# Substitutions in a minibinder against a virulence associated protein from Bacillales

The target is a virulence associated protein from Bacillales, possibly a single domain of it.

Target sequence: MNIHSLKNEISQVDGWYHKLIFIVDRNEQFHTRIPLLDDYEKVNVNRVLSEGLISVPKQKYPMYIDELLEKVLKSKENIYILQHNDILFDPVLQTNPVRLLENLSKTYKLIVEWPGRYVDGRLIYAEYGHPEYFVSGDFEGKVYIK

Starting minibinder sequence: SERILKEKIIQVRFRILLAMYALATEEQQEIIKKKIKVLSKDVVSLKDFEDTYDAIVSIINKNPKIGSNEKILKLVEALKKLIEELQ

All structures and binding effects described here are computed, and none is measured.

1. Changing phenylalanine 14 to tyrosine, in the binder's first helix, is predicted to improve binding. Phe14 lies against Arg47 and Ser50 on a target helix, and Tyr14 keeps these contacts while also reaching Asn46. A ring with a hydroxyl probably suits this polar surface better than a purely hydrophobic one, although no new hydrogen bond appears. This design becomes the current lead.

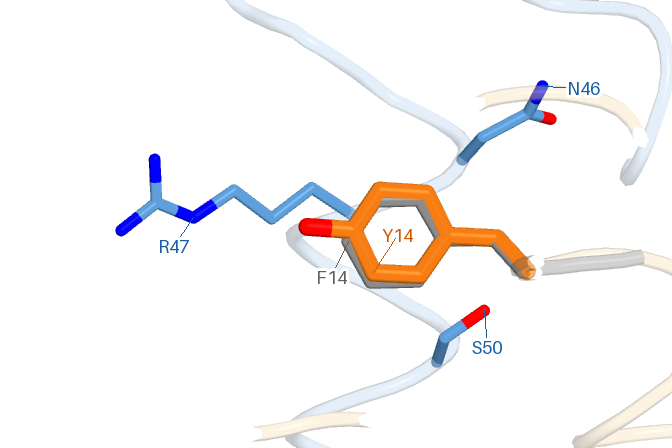
Phenylalanine 14 to tyrosine beside target Asn46, Arg47 and Ser50, with the old side chain gray, the new one orange and target residues blue. Throughout, dashed lines are the polar contacts of just the one model drawn; only those that persist from model to model count as bonds in the text.

2. With leucine 75 changed to lysine in the fifth helix, the design comes out far behind in the prediction. Leu75 has no consistent contact with the target, and Lys75 only grazes the target's Asp90 and Glu132. Elsewhere, binder Arg15 stops packing against Asn46 and Asp86, and the backbone hydrogen bond between binder Ser40 and Arg47 disappears. The leucine may support the binder's own fold, which a charged replacement could disturb.

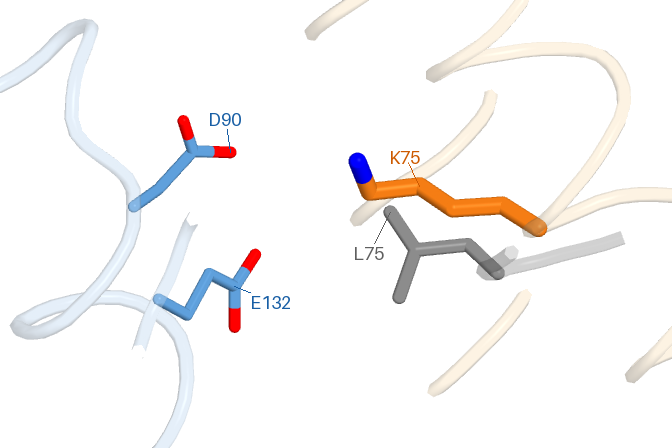
Leucine 75 to lysine, with target Asp90 and Glu132.

3. Substituting tyrosine 21 to valine, in the first helix, leaves predicted binding about the same. Tyr21 rests on the target's Ile54 and hydrogen-bonds to its backbone, whereas valine retains only the packing. Binder Leu17 gains contact with Ile54 and Leu18 with Tyr61, while binder Ile36 loses contact with Glu51 and Ser40 loses its hydrogen bonds to Arg47 and Glu51. These shifts may offset one another, and the current lead keeps its tyrosine.

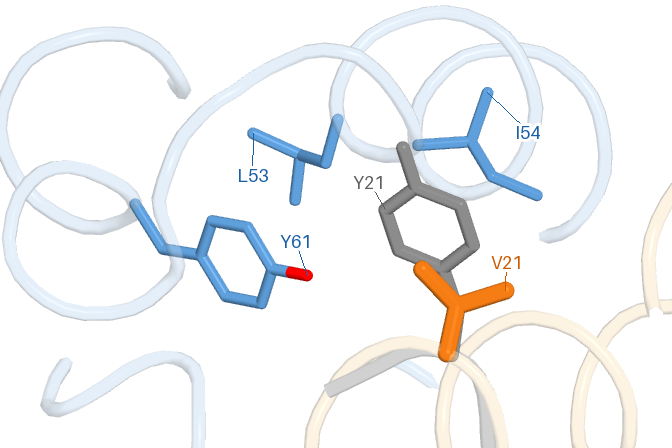
Tyrosine 21 to valine, with target Leu53, Ile54 and Tyr61.

4. The substitution of glutamate 7 to glutamine, early in the first helix, is expected to reduce affinity sharply. Glu7 packs against and hydrogen-bonds to His84 in a target loop, but the glutamine design cannot be placed reliably on the target. Because glutamine is similar in size and can still form hydrogen bonds, the missing negative charge is a plausible cause.

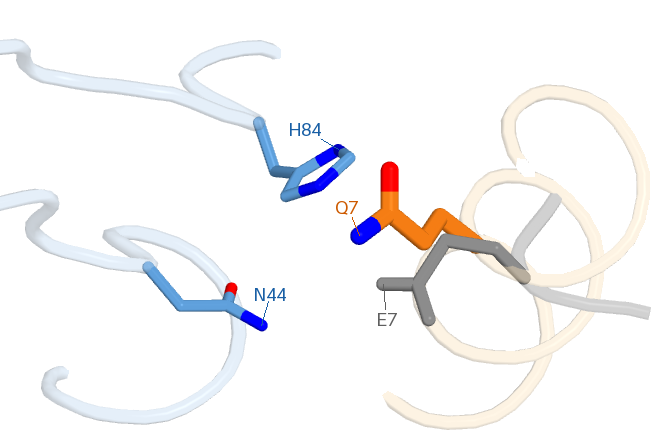
Glutamate 7 to glutamine, laid onto the earlier design's pose, with target Asn44 and His84.

5. Changing leucine 18 to glutamate, also in the first helix, is predicted to destabilize the complex severely. Leu18 sits against the target's Ser50, Leu53 and Ile87, a largely hydrophobic patch, and with glutamate no dependable binding arrangement emerges. Burying a carboxylate here would probably strip it of water without supplying a compensating charge.

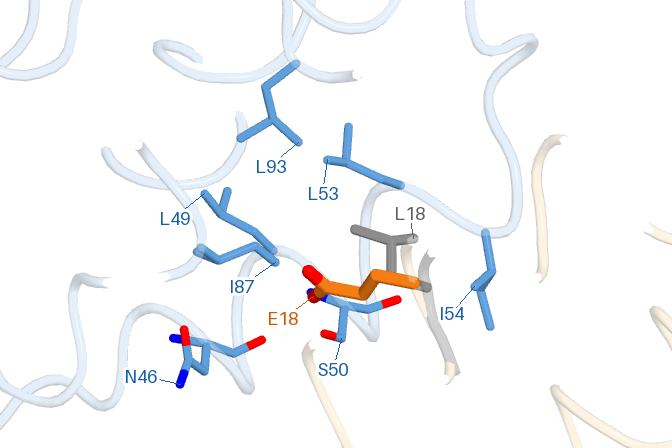
Leucine 18 to glutamate, laid onto the earlier design's pose, with target Asn46, Leu49, Ser50, Leu53, Ile54, Ile87 and Leu93.

6. The design that takes glutamate 70 to tryptophan, in the fifth helix, is a poorer predicted binder. Both side chains lie against Pro131 in a target loop, so the large ring finds no additional partner. Binder Lys74 meanwhile loses its own contact with Pro131, which suggests that tryptophan crowds its neighbor away.

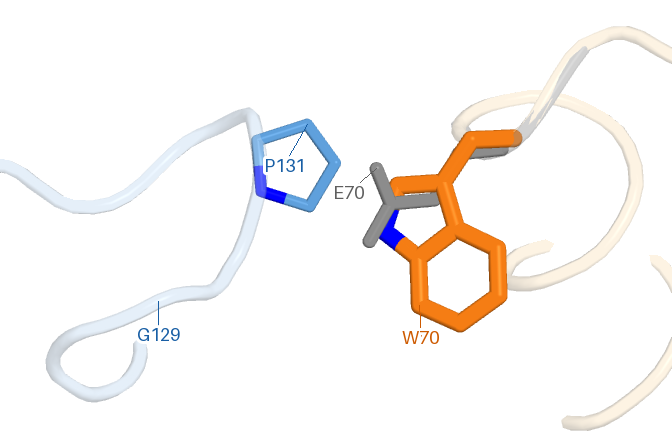
Glutamate 70 to tryptophan, with target Gly129 and Pro131.

7. In the second helix, serine 40 to threonine is predicted to impair binding. Ser40 packs against the target's Arg47, shares a backbone hydrogen bond with it, and also hydrogen-bonds to Glu51. Threonine preserves the Arg47 interactions but merely packs against Glu51. Its extra methyl group may turn the hydroxyl away from the carboxylate.

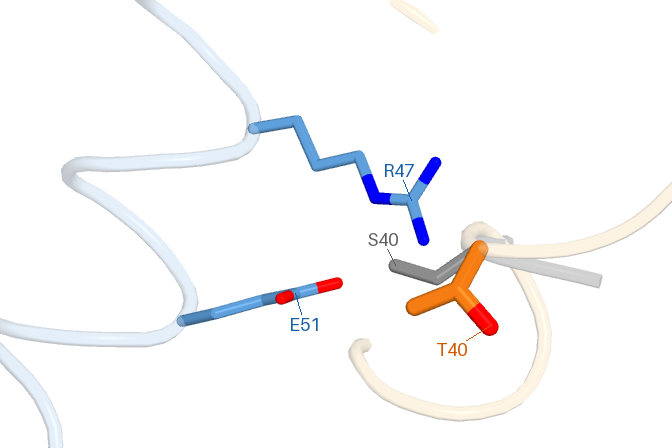
Serine 40 to threonine, with target Arg47 and Glu51.

8. Changing tyrosine 21 to leucine gives a much poorer predicted binder. Like valine, leucine keeps the packing on target Ile54 and gives up the backbone hydrogen bond, so that loss alone cannot explain the result. Binder Leu18 gains contacts with Tyr61 and Val92, but Ala22 leaves Lys58, and Arg15 loses both its packing on Asn46 and its hydrogen bond to the Asp86 backbone. The first helix may sit less favorably, though the contacts do not show why leucine would cause this.

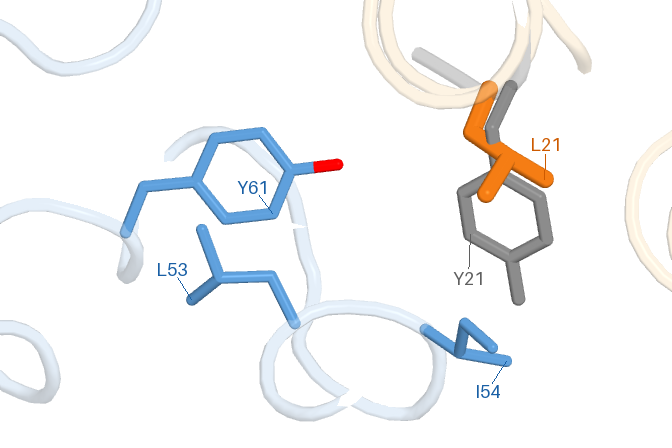
Tyrosine 21 to leucine, with target Leu53, Ile54 and Tyr61.

9. Substituting arginine 15 to isoleucine, in the first helix, is expected to reduce affinity greatly. Arg15 forms salt bridges with the target's Asp86, Asp90 and Glu132, hydrogen-bonds to the Asp86 backbone, and packs against Asn46, Asp86 and Ile87. With isoleucine, the binder's position on the target becomes uncertain. A short hydrocarbon side chain can neither balance the acidic cluster nor donate hydrogen bonds, which likely accounts for the loss.

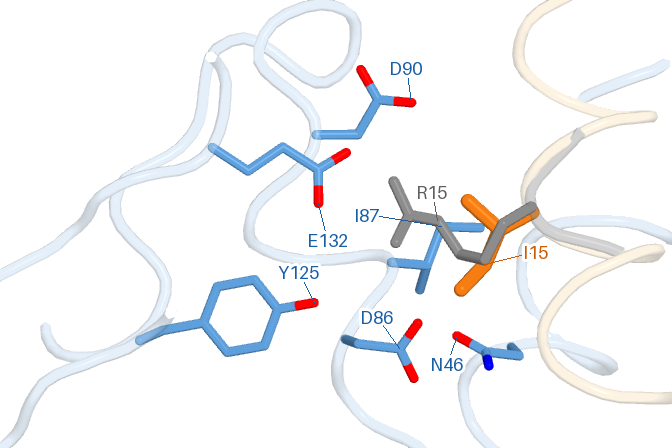
Arginine 15 to isoleucine, laid onto the earlier design's pose, with target Asn46, Asp86, Ile87, Asp90, Tyr125 and Glu132.

10. The design with glutamate 7 changed to methionine falls far behind in the prediction. Methionine has the length to reach the target's His84 but cannot reproduce the carboxylate's hydrogen bond, and again the complex cannot be modelled with confidence. As both neutral replacements fare badly, the acidic group seems to matter more than the size of the side chain.

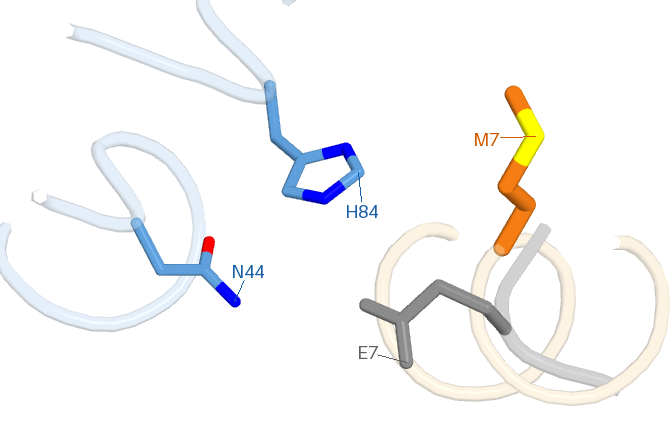
Glutamate 7 to methionine, laid onto the earlier design's pose, with target Asn44 and His84.

11. Shortening leucine 18 to alanine is predicted to impair binding severely. The design has no well-defined placement, and a methyl group would leave much of the space against target Ser50, Leu53 and Ile87 empty. Taken with the glutamate result, this suggests that the position needs both nonpolar character and enough bulk to cover the patch.

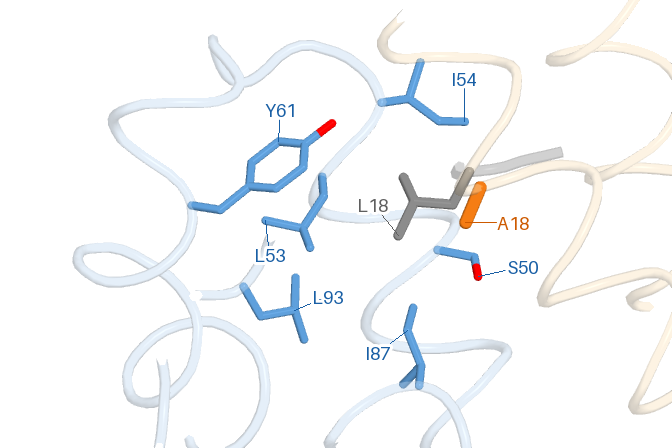
Leucine 18 to alanine, with target Ser50, Leu53, Ile54, Tyr61, Ile87 and Leu93.

12. Changing tyrosine 21 to histidine makes little difference to predicted affinity. Histidine retains the packing and backbone hydrogen bond with target Ile54 and adds packing and a hydrogen bond with Tyr61, which binder Leu18 now also touches. However, the binder loses the contacts of Arg15 with Asn46 and Ile36 with Glu51, along with the backbone hydrogen bond between Ser40 and Arg47. Local gains appear to be cancelled elsewhere, and the substitution is not kept.

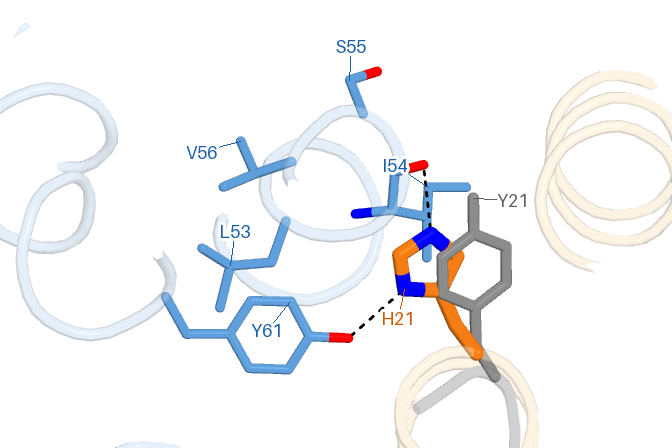
Tyrosine 21 to histidine, with target Leu53, Ile54, Ser55, Val56 and Tyr61.

13. With glutamate 70 changed to leucine, the design comes out roughly level in the prediction. Leucine lies against the target's Pro131 just as glutamate does, and binder Lys74 keeps its contact there. The charge thus seems dispensable, and the penalty for tryptophan more likely reflects bulk than hydrophobicity. Glu70 stays in the current lead.

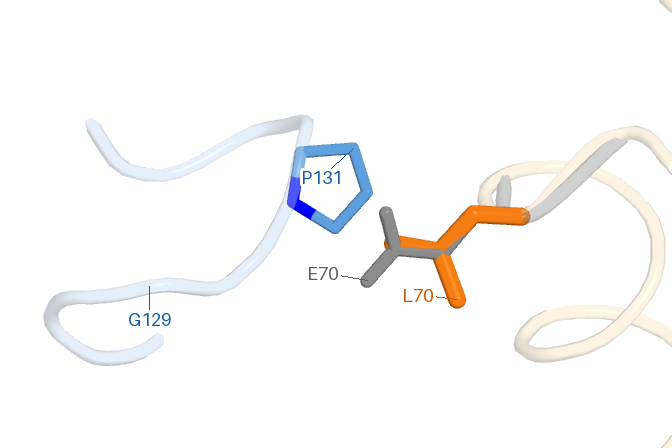
Glutamate 70 to leucine, with target Gly129 and Pro131.

14. Substituting lysine 71 to asparagine, in the fifth helix, is predicted to stabilize the complex. Lys71 packs against the target's Asp90, Pro131 and Glu132 and forms a salt bridge with Asp90. Asparagine gives up Asp90, keeps the other packing and gains a hydrogen bond to Glu132. Since binder Arg15 already pairs with these acids, a compact neutral amide may serve better than another flexible positive side chain. This design, which also carries Tyr14, becomes the current lead.

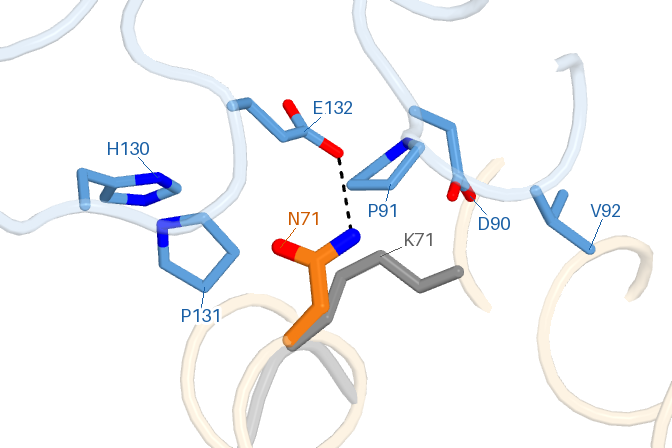
Lysine 71 to asparagine, with target Asp90, Pro91, Val92, His130, Pro131 and Glu132.

15. Changing tyrosine 21 to phenylalanine has essentially no effect on predicted binding. The ring still rests on the target's Ile54, but without the hydroxyl it makes no hydrogen bond to the backbone. As with valine, that bond appears to contribute little. The current lead is unchanged.

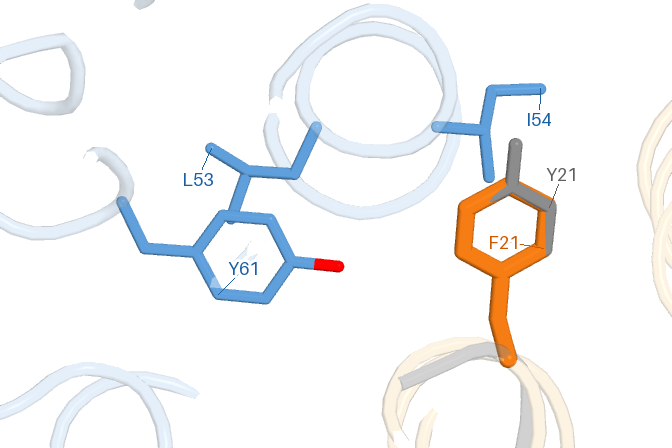
Tyrosine 21 to phenylalanine, with target Leu53, Ile54 and Tyr61.

16. The substitution of serine 40 to aspartate is expected to reduce affinity. In the current lead Ser40 hydrogen-bonds to the target's Glu51, whereas Asp40 holds no lasting contact with the target. Aspartate removes the hydrogen-bond donor and may be repelled by the glutamate. Threonine loses the same bond, which supports a role for the serine hydroxyl, and Ser40 is retained.

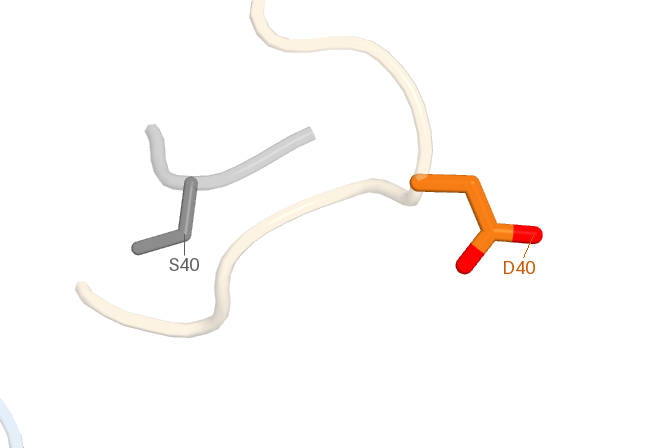
Serine 40 to aspartate, with the old binder laid onto the new pose and no target residue near enough to be drawn.

The best design overall is that of paragraph 14, combining phenylalanine 14 to tyrosine with lysine 71 to asparagine. It is a far better predicted binder than the starting sequence, and its interface is modelled with confidence.

Final sequence: SERILKEKIIQVRYRILLAMYALATEEQQEIIKKKIKVLSKDVVSLKDFEDTYDAIVSIINKNPKIGSNENILKLVEALKKLIEELQ

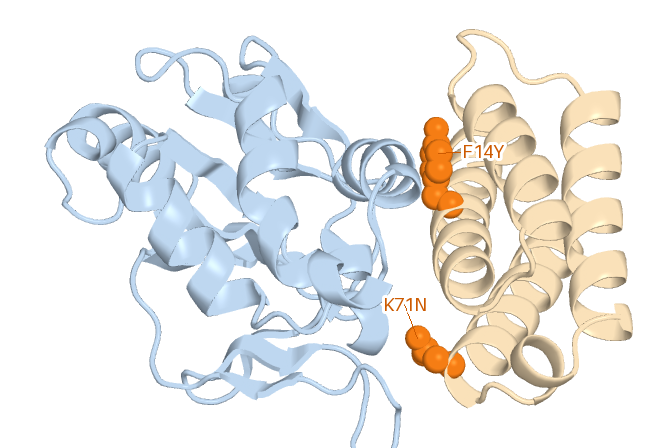
The whole final complex, with the target pale blue, the binder pale orange and the side chains that differ from the start as orange spheres.

Against this target, the predictions favor an interface built around the binder's first helix. Position 15 calls for arginine to meet the target's Asp86, Asp90 and Glu132, and position 18 for a hydrophobic side chain of leucine's size against Leu53 and Ile87. Tyrosine is preferred to phenylalanine at position 14, over Arg47 and Ser50. Glutamate is favored at position 7, although its contact with His84 does not persist in the final model, so its role remains uncertain. Position 21, on Ile54, accepts tyrosine, phenylalanine, histidine or valine.

On the binder's other helices, the predictions favor serine at position 40 to bond with the target's Glu51, asparagine at 71 to bond with Glu132, and a medium-sized side chain at 70 against Pro131. They argue against isoleucine at 15, a charged or very small residue at 18, neutral replacements at 7, leucine at 21, threonine or aspartate at 40, and tryptophan at 70. They also disfavor lysine at 75, where the original leucine seems to matter despite making no consistent contact with the target.